# Fitting a nanobody to a phosphoesterase

How does a binder cover exposed hydrophobic side chains when charged groups sit right beside them? That is the problem at this site on our target, a phosphoesterase. Burying its leucines is generally favorable, but taking water away from its acids and bases has a cost.

The target sequence is: MLLVAVSDSHDNIAAIKKLGDALRSRGVSLVIHAGDWVSPFTARFLREAVGEGVRVVGVWGNNEGERPYFLEVAKKFNVEIAGDAAELEVAGRKIAVYHGTSPVLLKALAESGLYDIVIYGHTHQAVIEKRGRTLVVNPGELCGCLTGRSSYALINVEKLEVDLIYLT

Our starting nanobody is: QVQLVESGGGLVQAGGSLRLSCVVSGSTSGLIIYGWYRQAPGKQRELVAAILDPGGTVYVDSVKGRFTISKDNAKKTVYLQMNSLKPEDTADYFCNLAMLGFYEEHVWGQGTQVTVSS

A model of the two together, with the target as the first chain:
């Protein structure tokens, strides 16, 4: 089962569209957005980019200022928003998603031993590492706005294998 | 609304033990992380240990093997068992509950002082 992780799209609609083009024909079942979408309408653009057959799950970052309206738009476009954190079970793997606004809480999730995968964002820096049994992934920034490089992570859930892929 | 009440601090000689307790009242929601933090004079408050449901634990390196965080769900109480105490463990100890729901929420206790004499 293939999962794509993104984070920190920061209203970059062009990057969202490029992501959609890159995911076409890859057989991706799930897209996880680890926060800092910013505007509510990015939920629509992500849905349009990845198509109707892909499950989309997201968490808040530290820059969503219109959360109630964001939920309204997300519901309309079948984008699941789990709040500040998500817990998922996918292909027998436990996954936590947290933007990483609090480094202490991220440490607790990543090092607790409860999860197979922890996905975060916030720093705009791509990271792939293991902490004990847990694969800890920051997909980098989808926006490309701070580093100049737009990226996402492609995760084989059963194998716990991650490829960091740059769109730019 | 959630409230936290700590107890169990005090004065103890180096090498001694204390058990801190944190009683949690009120309703919780979301992903929950219980933590013990400490703040020594002139220093920033730092994590000591955390416990998640159903029981995953995290410790900072300076307390591994000496401190144990645990919880009793029936009593709604989080414990910090502190063994082999050192003077550098002297601090105010605070219980924290973090709820990762629609908004990230932190609830803090009032703190309990631990003093380890040499």
């Amino acid at each position: 089962m293939l999962l794509v992780a993104v984070s920190d799209s920061h209203d970059n609609i062009a990057a969202i569209k490029k992501l959609g083009d890159a995911l076409r024909s890859r057989g991706v079942s799930l897209v996880i957005h680890a926060g800092d979408w910013v505007s509510p309408f990015t939920a629509r653009f992500l849905r349009e980019a990845v198509g109707e057959g892909v499950r989309v799950v997201g968490v808040w970052g530290n820059n969503e200022g219109e959360r109630p309206y964001f939920l309204e738009v997300a519901k309309k476009f079948n984008v699941e928003i789990a709040g500040d954190a998500a817990e998922l079970e996918v292909a027998g793997r436990k996954i936590a998603v947290y933007h990483g606004t609090s480094p202490v809480l991220l440490k607790a999730l990543a090092e607790s031993g409860l999860y197979d995968i922890v996905i975060y964002g916030h720093t705009h820096q791509a990271v792939i590492e293991k902490r004990g049994r847990t694969l800890v992934v920051n997909p980098g920034e989808l926006c490309g706005c701070l580093t100049g490089r737009s990226s996402y992570a492609l995760i084989n859930v059963e194998k716990l294998e991650v490829d960091l892929i740059y769109l730019t | 609304q959630v409230q936290l009440v700590e107890s169990g601090g005090g004065l103890v000689q180096a090498g001694g033990s204390l058990r801190l307790s944190c009683v949690v009242s009120g309703s919780t929601s979301g992903l929950i992380i219980y933590g013990w933090y400490r703040q020594a004079p002139g220093k920033q408050r730092e994590l000591v240990a955390a416990i998640l449901d159903p029981g995953g634990t995290v410790y900072v390196d300076s307390v591994k093997g000496r401190f144990t965080i645990s919880k009793d769900n029936a009593k709604k109480t989080v414990y910090l068992q502190m063994n082999s105490l050192k003077p550098e463990d002297t601090a105010d100890y605070f219980c924290n509950l973090a709820m990762l729901g629609f908004y990230e929420e932190h609830v803090w206790g009032q703190g309990t002082q631990v003093t380890v004499s040499s």

The structures here are computed, so every effect on binding is a prediction, not a measurement. Numbering runs sequentially along each chain rather than following an antibody scheme.

At the start, the binder's CDR1, CDR2 and framework cover the target helix running from Val104 to Ser112, while CDR3 reaches past target Asp84 toward Trp60 and Arg67. We compare each variant with the parent sequence, meaning the best design so far.

## 1. P54F

We begin in CDR2 with P54F, which is predicted to destabilize the complex greatly. Binder Pro54 rests against target Leu114, whereas phenylalanine only grazes it. That small difference hardly explains the result; perhaps the loop depends on proline's rigidity.

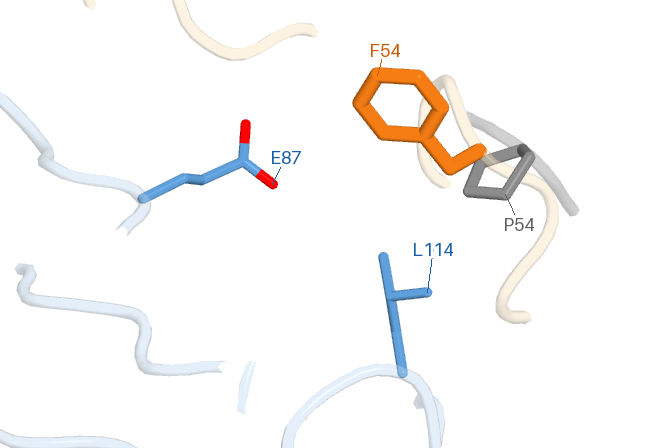
P54F beside target Glu87 and Leu114, with the old side chain gray, the new one orange and target residues blue. Throughout, dashed lines are the polar contacts of just the one model drawn; the description keeps to bonds found in a majority of the models.

## 2. F102M

With F102M in CDR3, predicted stability is essentially unchanged, and we keep the parent sequence. The binder's phenylalanine lies against target Trp60, Arg67 and Leu71. Methionine settles against target Gly83 instead, preserving the backbone hydrogen bonds to Trp60 and Arg67. Its flexible chain seems to find comparable packing.

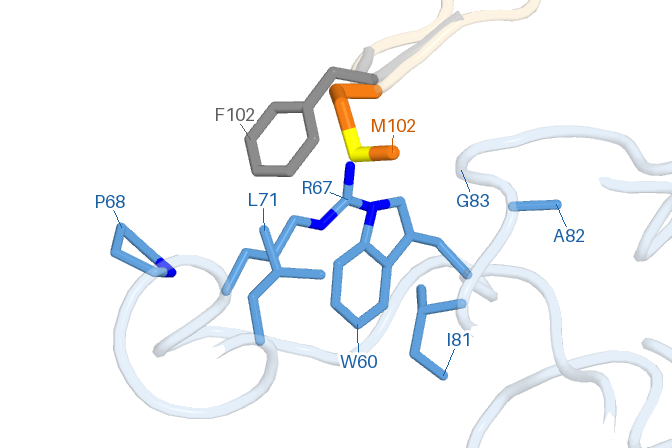
F102M among target Trp60, Arg67, Leu71 and Gly83.

## 3. D53K and T57N

Together, the CDR2 mutations D53K and T57N are predicted to destabilize the complex. Binder Asp53 only brushes target Leu114; lysine packs against it and forms a salt bridge with target Glu87. Binder position 57 stays peripheral.

Elsewhere, binder Phe102 gains target Pro68, but binder Leu31 and Pro54 lose target Leu109 and Leu114, respectively. Those losses may outweigh the salt bridge, though we cannot separate the two mutations.

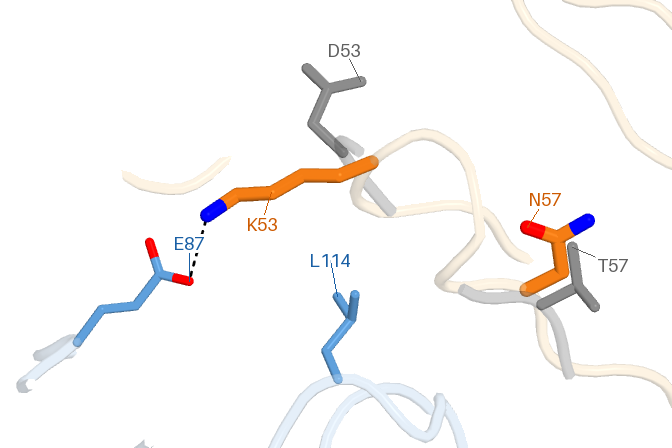
D53K and T57N, with target Glu87 and Leu114.

## 4. L100T

L100T, in CDR3, is predicted to destabilize the complex severely. Binder Leu100 nestles among target Asp84, Ala85, Tyr98 and Leu105. The variant has no reliable modeled placement, so we can only infer that threonine is too short and polar for that space.

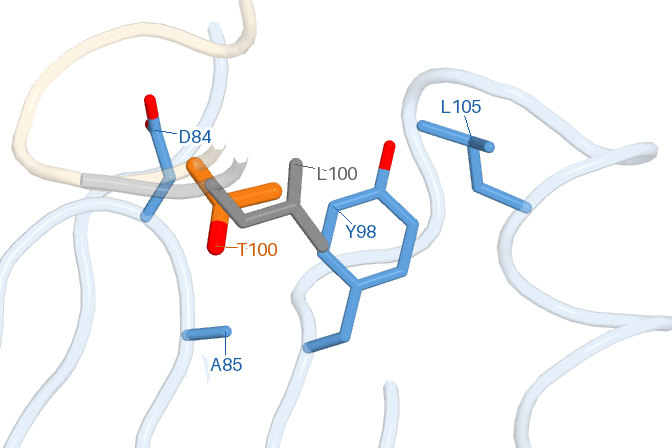
L100T laid onto the parent's pose, with target Asp84, Ala85, Tyr98 and Leu105.

## 5. L31F and G101A

Next we pair L31F in CDR1 with G101A in CDR3, and the prediction is strong destabilization. In the parent, binder Leu31 touches target Ala85, Glu87 and Leu109, while binder Gly101 hydrogen-bonds to target Asp84, backbone to backbone. The variant's pose is uncertain. Either larger side chain could cause crowding.

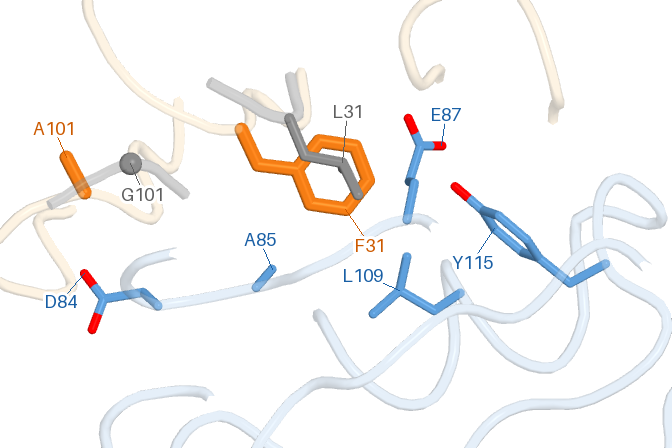
L31F and G101A near target Asp84, Ala85, Glu87 and Leu109.

## 6. D53P and Y103T

Combining D53P in CDR2 with Y103T in CDR3 is predicted to destabilize the complex sharply. Binder Asp53 makes little contact, but binder Tyr103 leans on target Arg67 and makes a backbone hydrogen bond to target Asp84. No dependable pose emerges. Proline might distort CDR2, threonine might sacrifice aromatic packing, or both.

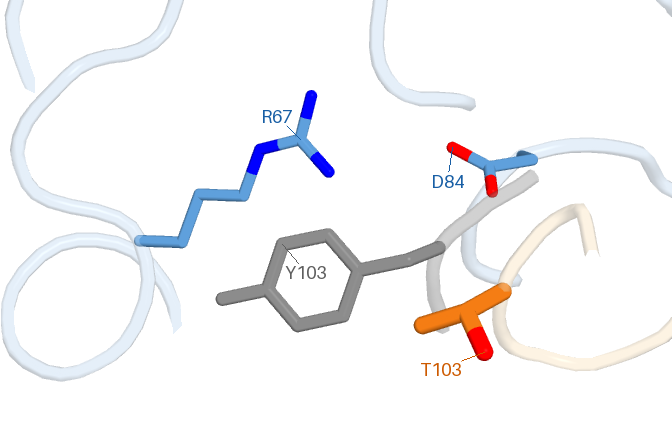
Y103T with target Arg67 and Asp84.

## 7. L31D

For L31D in CDR1, a large destabilization is predicted. Binder Leu31 covers target Ala85 and Leu109 while also touching Glu87. The new contacts are uncertain, but aspartate would plausibly give up hydrophobic packing and bring two negative charges together.

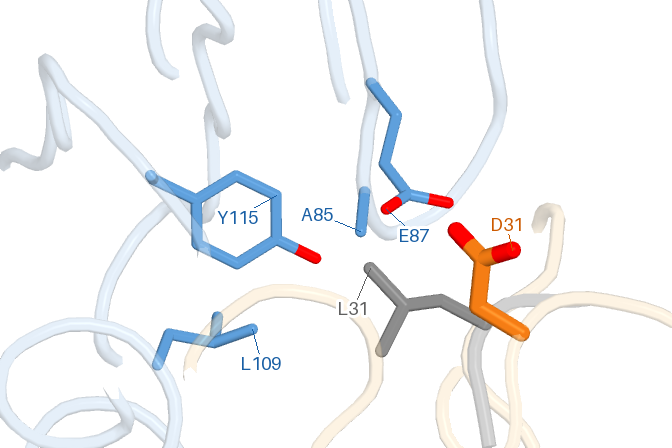
L31D laid onto the parent's pose, beside target Ala85, Glu87 and Leu109.

## 8. F102V

Back in CDR3, F102V is predicted to destabilize the complex. Valine loses the ring's packing against target Trp60, Arg67 and Leu71, and only the backbone hydrogen bond to Arg67 survives. Unlike methionine, it appears too short to find another surface.

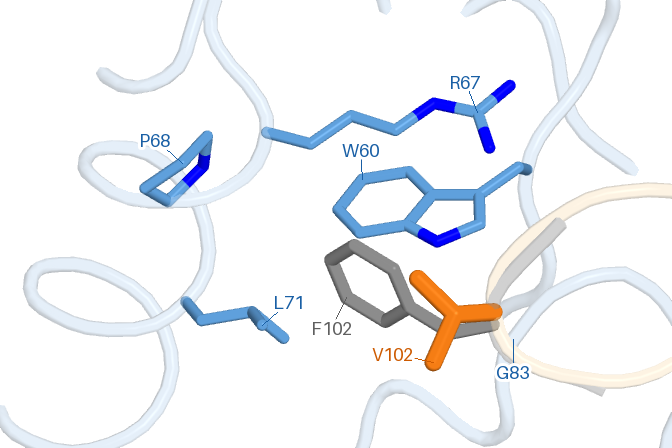
F102V near target Trp60, Arg67 and Leu71.

## 9. F102I

At the same position, F102I is predicted to destabilize the complex greatly. Isoleucine keeps both backbone hydrogen bonds, to target Trp60 and Arg67, but none of phenylalanine's packing. Like valine, it branches next to the backbone, which suggests that shape matters beyond hydrophobicity. The contacts do not explain why it fares worse than valine.

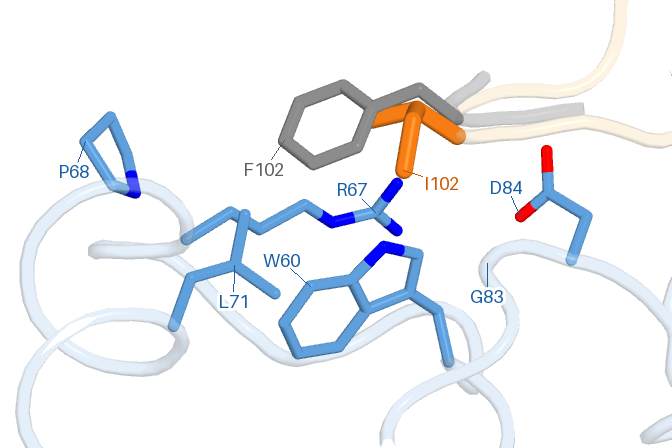
F102I with target Trp60, Arg67, Pro68 and Leu71.

## 10. H106V

H106V, late in CDR3, brings a large predicted destabilization. Binder His106 lies against target Leu105, and the variant cannot be placed with confidence. Valine may be a poor substitute for a flat ring, but one contact leaves the size of the effect unexplained.

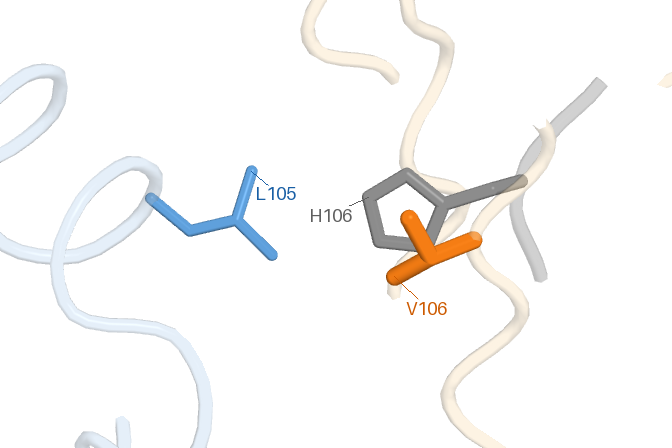
H106V beside target Leu105.

## 11. D53Q

D53Q, in CDR2, is predicted to stabilize the complex, and this variant becomes the parent sequence. Glutamine packs against target Leu114, which aspartate scarcely reached, although binder Pro54 gives up its own contact there.

A longer, neutral side chain probably suits this hydrophobic spot near target Glu87. Lysine also reached Leu114, but it came with a charge, a second mutation and a lost CDR1 contact.

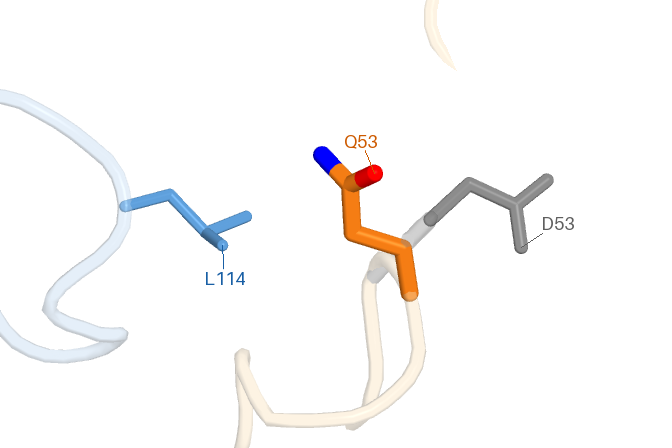
D53Q beside target Leu114.

## 12. V58F and E104T

Adding V58F in CDR2 and E104T in CDR3 is predicted to stabilize the complex, so both join D53Q in the parent sequence. Binder Phe58 retains valine's contacts with target Lys107, Ala108 and Glu111, but not Ser112. Binder Thr104 drops glutamate's hydrogen bond to target Tyr98 and its contact with Leu105. It keeps the backbone hydrogen bond to target Asp84 and adds another hydrogen bond to that residue.

Meanwhile, binder Ile33 and Leu52 lose target Ala108, and binder Tyr37 loses target Val104. The ring may cover the helix better, and threonine may relieve repulsion near Asp84, but neither mutation is tested alone.

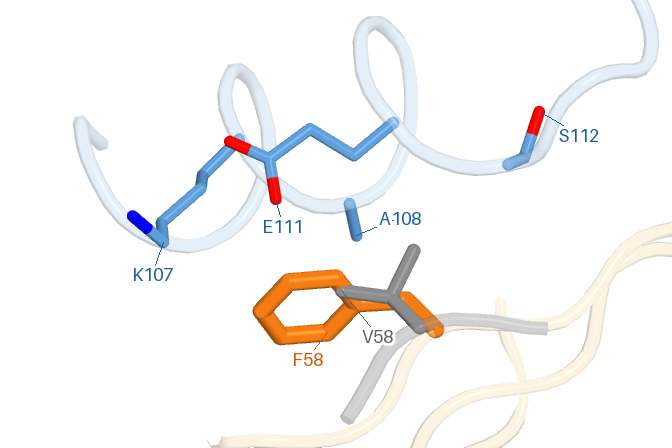
V58F with target Lys107, Ala108, Glu111 and Ser112.

## 13. G55H

G55H, in CDR2, leaves predicted stability about level and is not carried forward. Binder Gly55 skims target Ser112 and Leu114, while histidine makes fuller contact with Leu114. Perhaps losing glycine's backbone freedom offsets that gain.

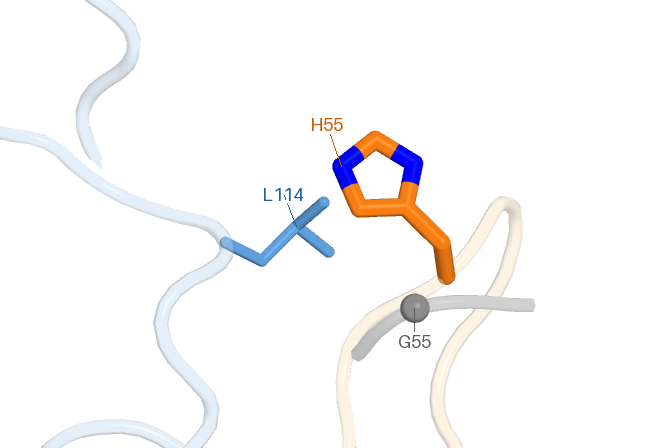
G55H next to target Leu114.

## 14. L52T

The CDR2 mutation L52T is predicted to destabilize the complex severely. Binder Leu52 presses against target Leu114; threonine only brushes Leu109, Ser112 and Leu114. Binder Pro54 and Leu100 pick up target Leu114 and Leu105, respectively, but apparently cannot replace the leucine-to-leucine contact.

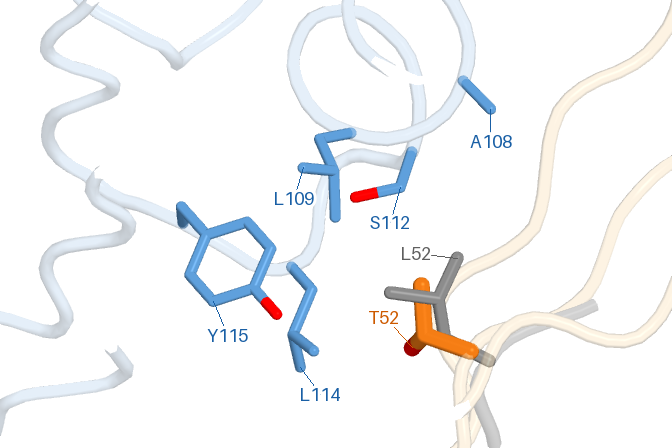
L52T among target Leu109, Ser112 and Leu114.

## 15. L31N

L31N, in CDR1, is predicted to destabilize the complex greatly. Asparagine trades leucine's packing against target Ala85, Glu87 and Leu109 for a hydrogen bond to Glu87, and the binder adopts a different pose. Since neutral asparagine fares poorly, as aspartate does, lost hydrophobic packing is a likelier shared cause than charge.

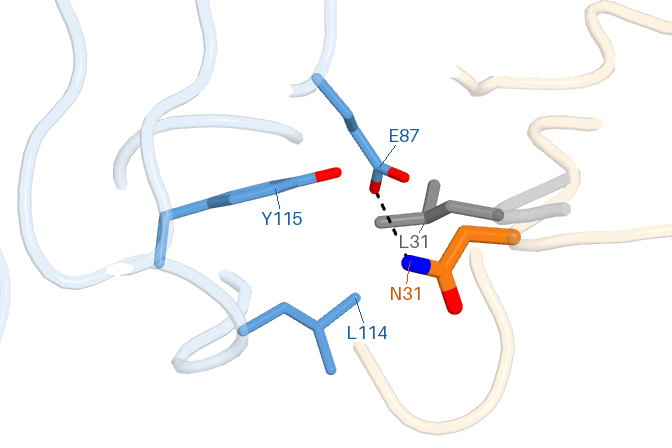
L31N with the parent binder laid onto the new pose, near target Glu87, Leu114 and Tyr115.

## What this target wants

The best design carries D53Q, V58F and E104T. Its complex is predicted to be far more stable than the starting one, and its interface is modeled with confidence.

Its sequence is: QVQLVESGGGLVQAGGSLRLSCVVSGSTSGLIIYGWYRQAPGKQRELVAAILQPGGTFYVDSVKGRFTISKDNAKKTVYLQMNSLKPEDTADYFCNLAMLGFYTEHVWGQGTQVTVSS

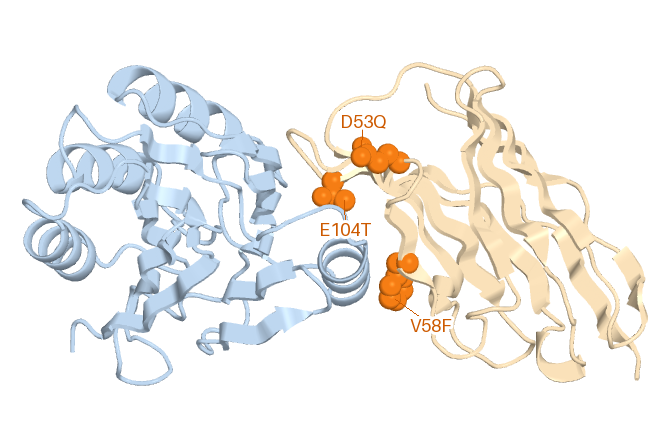
The final complex, with the target pale blue, the binder pale orange and the D53Q, V58F and E104T side chains as orange spheres.

The predictions favor leucines at binder positions 31, 52 and 100, facing target Leu109, Leu114 and Tyr98, respectively. In CDR2, they also favor Pro54 and a neutral Gln53 that reaches target Leu114. Binder Phe58 against the helix and Thr104 bonded to target Asp84 are supported as a pair.

In CDR3, they favor keeping His106, with phenylalanine or methionine at position 102. Binder Gly101 and Tyr103 seem worth retaining, although each was changed only alongside another mutation.

The models argue against smaller polar replacements for the three leucines, and against valine or isoleucine at binder position 102. At this site, a new salt bridge or hydrogen bond is not by itself enough to improve predicted binding.